Scientist: The target is a bacterial AMMECR1 domain-containing protein: MPPSTTDLGPRLLARARQAIAHHLGLAVAPADATEPELTARGACFVTLRQRGELRGCIGSVRAQRPLAEDLDTNAVAAASRDPRFPPLTADELDHTEIEVSLLSEPEFLDFADEDALLAQLRPGEDGLILFSGCRSATFLPQVWEQLPQPQDFLAALKRKAGLDPLRRAANLMAARYQVQKWLEAPRA

The starting minibinder is: SRNRRRLVRLFNILIELDDLPPGSTAVVRGYKNEDGSVDEVEIHLRAPSGGRSSVRARLSSPDLQDRMVAFLEAQKAGNPGVNFKLFFERR

This is the structural model for those sequences.
Amino acid sequence: MPPSTTDLGPRLLARARQAIAHHLGLAVAPADATEPELTARGACFVTLRQRGELRGCIGSVRAQRPLAEDLDTNAVAAASRDPRFPPLTADELDHTEIEVSLLSEPEFLDFADEDALLAQLRPGEDGLILFSGCRSATFLPQVWEQLPQPQDFLAALKRKAGLDPLRRAANLMAARYQVQKWLEAPRA
Amino acid sequence: SRNRRRLVRLFNILIELDDLPPGSTAVVRGYKNEDGSVDEVEIHLRAPSGGRSSVRARLSSPDLQDRMVAFLEAQKAGNPGVNFKLFFERR
């Protein structure tokens, strides 16, 4: 059933909206998912905006539950449990735009040294996860907007992981992932 | 591929390993080639609550193999609250 992947975005957006609407008392709950893309484990972020301004953003960085469940949960959380914002009210929903970001499966990076790691990074595209012993840290791809140089990006991520950016670590591992985004059409 | 899926599961298990609560068990096996390199790992995690995770995955290159061994040794050394056992076995 390959055609369902070409329209995945609209289905994720519609489902996120229905989950929020249900939470607000405006709609029935989303139906149990049966499609493979929604029943497979996935990780997503749901971003809410009003008039172009952030209104809530909650998501998962690890694919531990079916994508449909992750989407429903994160949609409701973005609406009601983002501590930066009051809970969304029912009369706000028609003025709220939804964006869904789907994280790809991670891939380990193969590198002899940190210069080789830097050479593999793709600014504006890659999310990066570092592991070093009992320390790990993750940057989403949007961090490139603030740290567009790979050297600065990696140094900041090492500091977030509690590592000295100037010291080599034989046990350092890295994995990268991408994010595919869909934004609802503007509401009339 | 089947090994690609196993590498994704390995990634998720390494994240879980980093956050294991005290009293957990981690049993890790590295499989050695004749030249001493470890080209496959098998990890079994058990939480005190009884939750379990496991994977067995092949490692594609010598740099990843060496870094994985060093990472697992550091994890064992840095997790005194976890019953962490690390074995290296010939294929």

All structures and binding outcomes here are computed predictions, not measurements.

In the first trial, binder I15 in helix 1 rests against target R62 and F131. Would I15M be a gain or a loss for binding?

Colleague: A predicted gain, so it becomes the reference, the design to build on. M15 keeps both contacts, reaches target I129 and hydrogen-bonds through its backbone to R62, which also gains a salt bridge with binder D19. Flexible methionine may fit better than branched isoleucine.

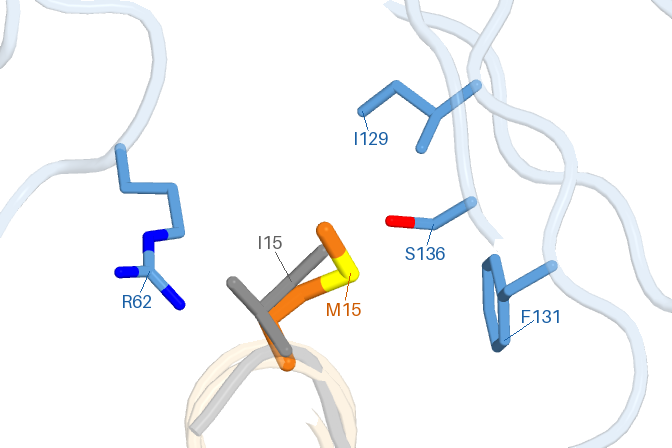
I15M is shown with the old side chain gray, the new one orange, and target R62, I129, F131 and S136 blue. Here and below, any dashes link polar atoms that lie close in one sampled model; the text goes by what most predictions agree on, which may be fewer bonds.

Scientist: Binder V8, in helix 1, touches target E105. What's V8A likely to do to binding?

Colleague: Likely diminish it. Alanine still meets E105, but probably covers less of it.

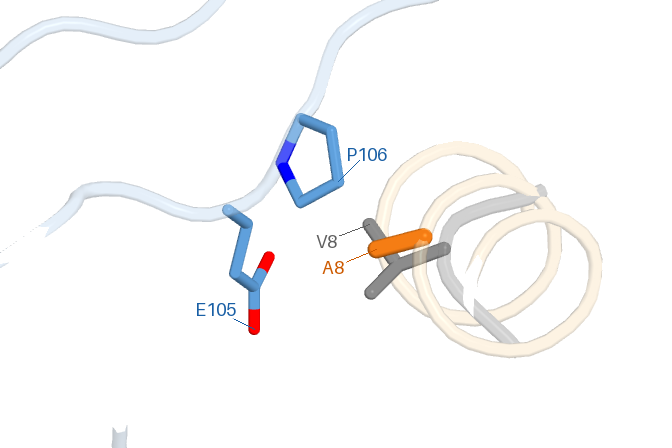
V8A is shown with target E105 and P106.

Scientist: Would swapping the reference for V8Y, replacing that same valine beside target E105, improve our hit?

Colleague: No, it's predicted to be a lateral change, so valine stays. Tyrosine adds target A63 and P106, while binder D18 loses target C134, perhaps offsetting any benefit.

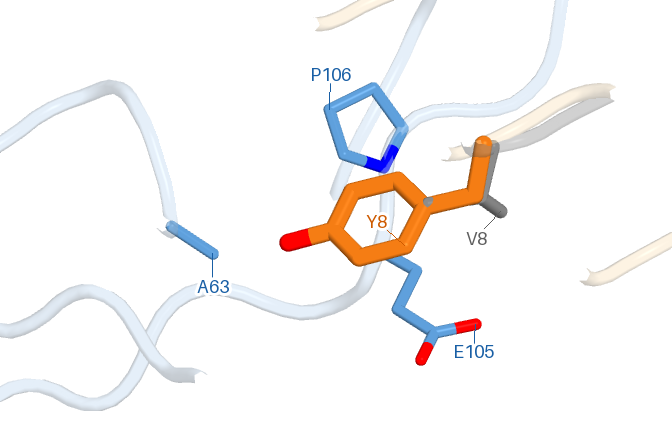
V8Y is shown with target A63, E105 and P106.

Scientist: Binder R5, in helix 1, has no consistent target contact. Can you tell me whether binding gets worse or better with R5K?

Colleague: Most likely neither. Lysine keeps the positive charge and finds no lasting partner either.

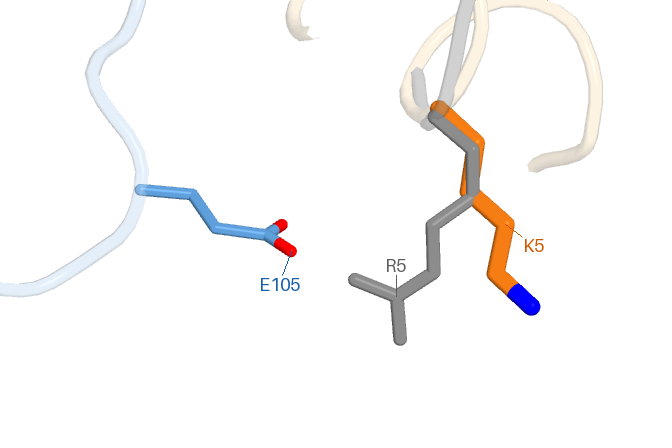
R5K is shown with target E105.

Scientist: Binder L7, in helix 1, lies against target F108. Is L7A a gain or a loss?

Colleague: A predicted loss. Alanine only grazes F108, and binder L64 and M68 lose contact with that ring too. Leucine seems to support a hydrophobic cluster spanning both helices.

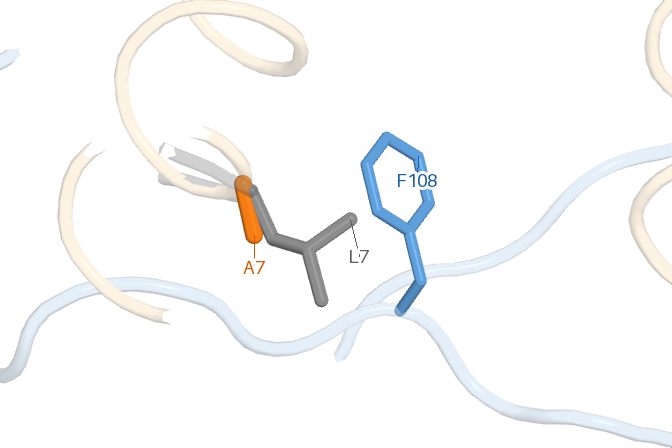
L7A is shown with target F108.

Scientist: In helix 2, binder F71 covers target F131, S132, G133 and M173. What's F71V likely to do?

Colleague: Likely diminish binding greatly. The predictions no longer place the binder reliably, so valine's contacts are unknown. It is presumably too small to cover the aromatic ring's broad patch.

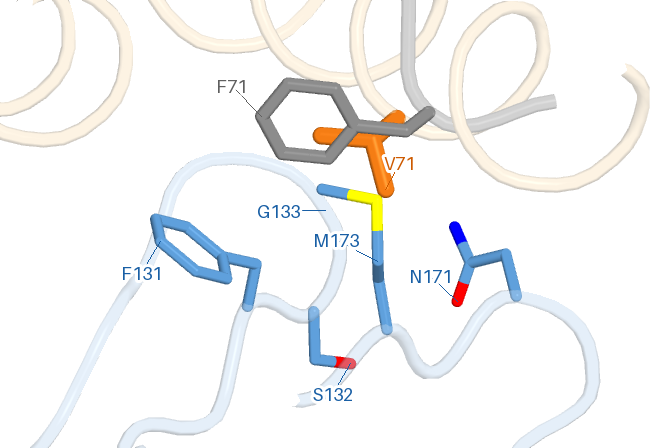
F71V is shown with target F131, S132, G133, N171 and M173.

Scientist: Binder D63, in helix 2, touches target F111 and A112 and sits near the negatively charged D110. Would switching to D63N improve our hit?

Colleague: Yes, a predicted improvement, and it joins I15M in the reference. Asparagine hydrogen-bonds to target D110 and the F111 backbone. The neutral amide probably relieves charge repulsion while supplying a hydrogen-bond donor that aspartate lacks.

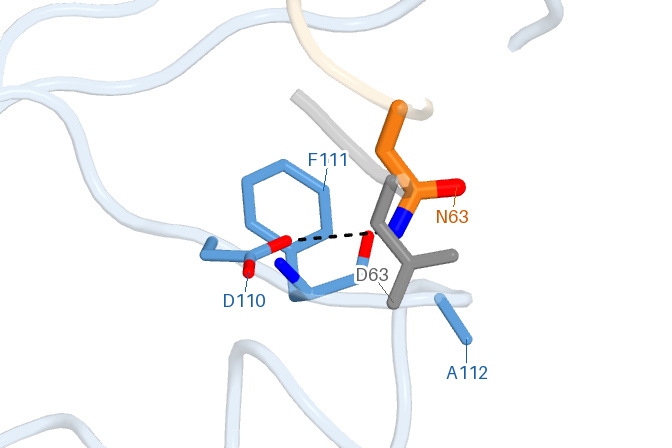
D63N is shown with target D110, F111 and A112.

Scientist: Binder A70, in helix 2, meets target N171. Does binding get worse or better with A70L?

Colleague: Worse, most likely. Leucine still touches N171, but binder R67 no longer does, and binder N63 and Q75 lose hydrogen bonds to the target backbone. The extra bulk may nudge the helix out of position.

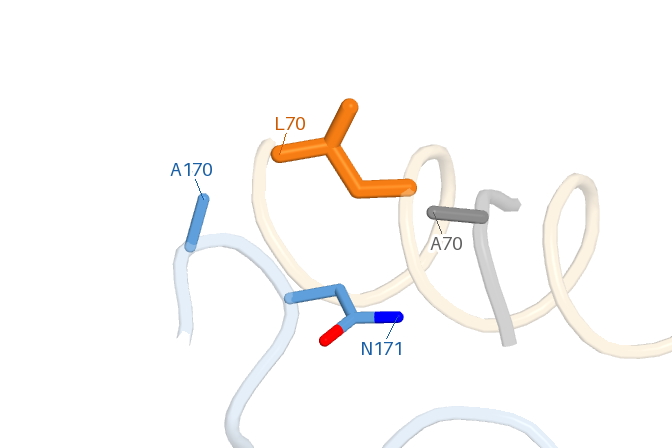
A70L is shown with target A170 and N171.

Scientist: Binder L64, in helix 2, nestles against target F108 and M173. Would L64G be a gain or a loss?

Colleague: A large predicted loss, with no trustworthy bound arrangement to inspect. Glycine removes the hydrophobic side chain and may also destabilize the helix.

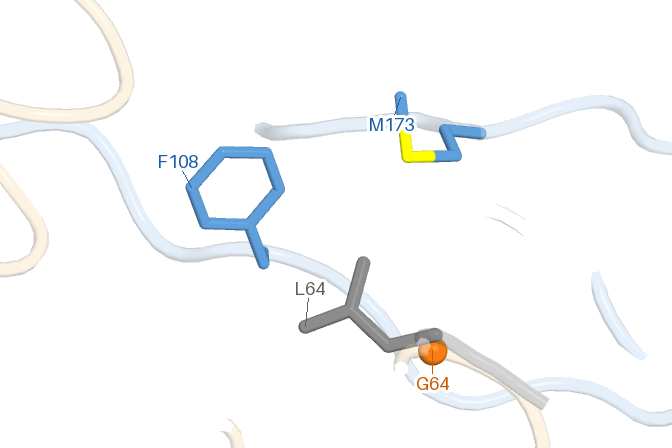
L64G is shown with target F108 and M173.

Scientist: What's L64V likely to do at that same contact with target F108 and M173?

Colleague: Likely diminish binding. Valine keeps F108 but loses M173, and binder F11 and M15 both lose target I129. The shorter side chain may shift how both helices sit.

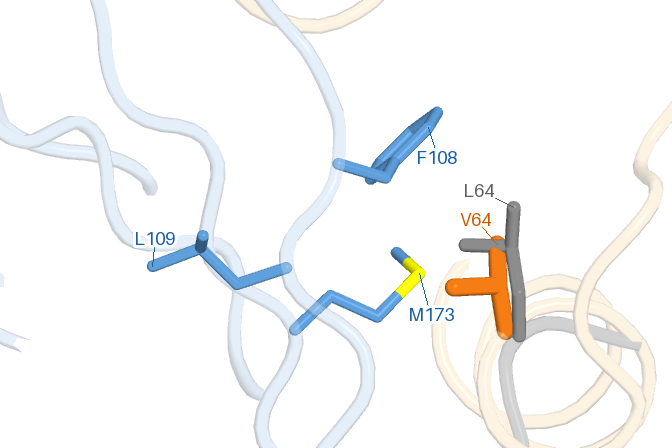
L64V is shown with target F108, L109 and M173.

Scientist: Binder N63 hydrogen-bonds to target D110 and the F111 backbone. Would trading the reference for N63G improve our hit?

Colleague: No, a setback is expected. Glycine bonds to D110 through its own backbone, but the F111 bond disappears, and binder L64 loses target M173. Being uncharged is apparently not enough here, and the amide itself seems useful.

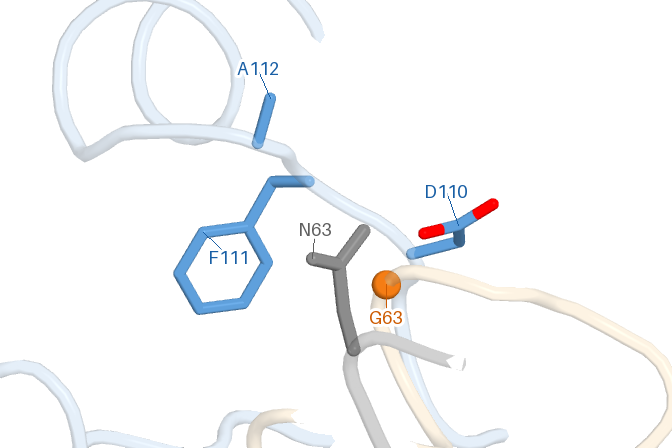
N63G is shown with target D110, F111 and A112.

Scientist: Binder R67, in helix 2, hydrogen-bonds to the backbone of target F111, A112 and L172, and touches F111, N171 and M173. Is binding worse or better with R67S?

Colleague: Worse, most likely. Serine retains target N171, M173 and the L172 bond, but loses F111 and A112. Reaching that loop probably takes arginine's length.

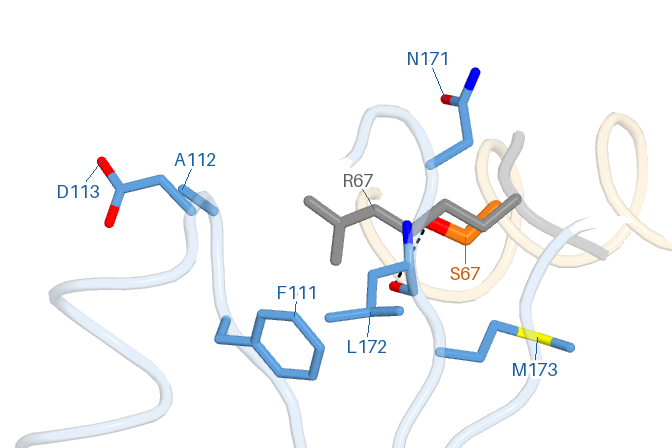
R67S is shown with target F111, A112, N171, L172 and M173.

Scientist: Back in helix 1, binder F11 contacts target P106, F108, I129, F131 and A175. Would F11V be a gain or a loss?

Colleague: A predicted gain, and the mutation is carried into the reference. Valine keeps all of those except I129. Binder L10, M15 and E16 pick up target F108, V61 and R62, respectively, so the smaller hydrophobic residue may let the helix settle more snugly.

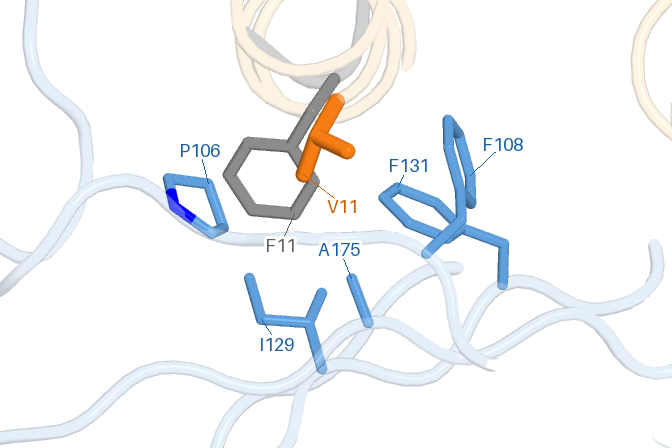
F11V is shown with target P106, F108, I129, F131 and A175.

Scientist: Binder L64 still touches target F108 and M173. What's L64I likely to do to binding?

Colleague: Likely nothing, so leucine stays. Isoleucine keeps F108 and loses M173, as valine does, so that lost contact alone can't explain L64V. Isoleucine's greater bulk may compensate, though the reference also differs between these trials.

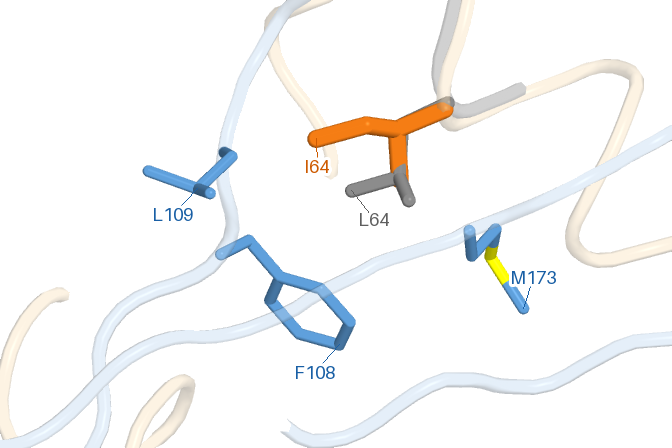
L64I is shown with target F108, L109 and M173.

Scientist: Binder R9, in helix 1, lies near another positive charge, target R41. Would moving to R9A improve our hit?

Colleague: No, the prediction is a lateral change, and R9 stays. Alanine removes the like-charge pairing and makes no regular contact. Any repulsion there is probably weak.

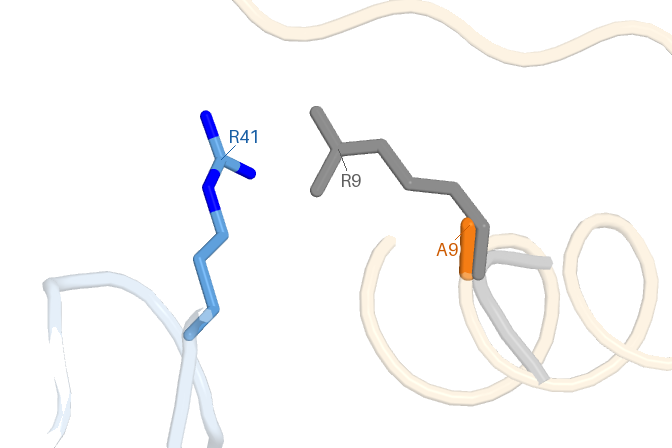
R9A is shown with target R41.

Scientist: Binder S61, in a loop, hydrogen-bonds to target D110. Can you tell me whether S61K makes binding worse or better?

Colleague: Most likely neither, so the reference stands. Lysine gives up that bond and leans on target F108 and D110, while binder P62 and the N63 backbone gain contacts with D110. These changes may roughly cancel.

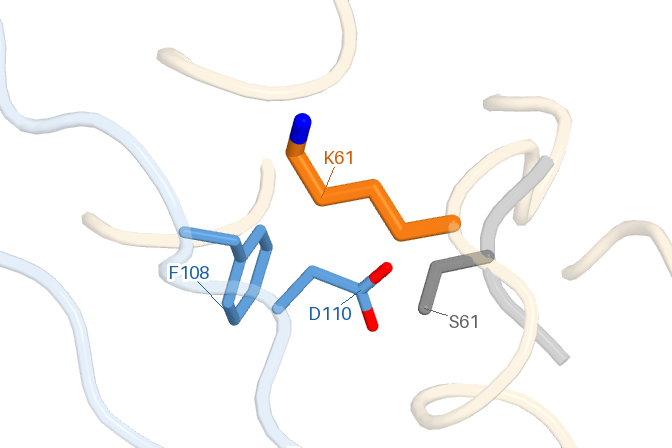
S61K is shown with target F108 and D110.

Scientist: Which design ranks highest overall?

Colleague: F11V+I15M+D63N, which is predicted to bind far better than the start: SRNRRRLVRLVNILMELDDLPPGSTAVVRGYKNEDGSVDEVEIHLRAPSGGRSSVRARLSSPNLQDRMVAFLEAQKAGNPGVNFKLFFERR

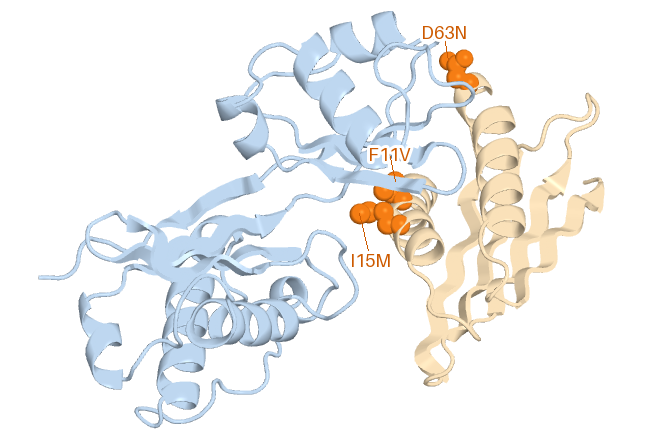
The final complex is shown with the target pale blue, the binder pale orange, and the F11V+I15M+D63N side chains as orange spheres.

Scientist: What does this target want from a binder?

Colleague: The predictions favor two helices covering the hydrophobic surface around target F108, F131 and M173, with each side chain sized to its spot. On binder helix 1, that means leucine at 7, something larger than alanine at 8, compact valine at 11 and flexible methionine at 15. On helix 2, it means leucine or isoleucine at 64, small alanine at 70 and aromatic phenylalanine at 71.

At the polar edge, they favor hydrogen-bond donors: neutral asparagine at binder 63 facing target D110, and long arginine at binder 67 reaching the backbone of target F111 and A112.

In the binder, they argue against a negative charge or glycine at 63, extra bulk at 70, and shortening 7, 8 or 67. Above all, they disfavor stripping the side chain from 64 or the ring from 71.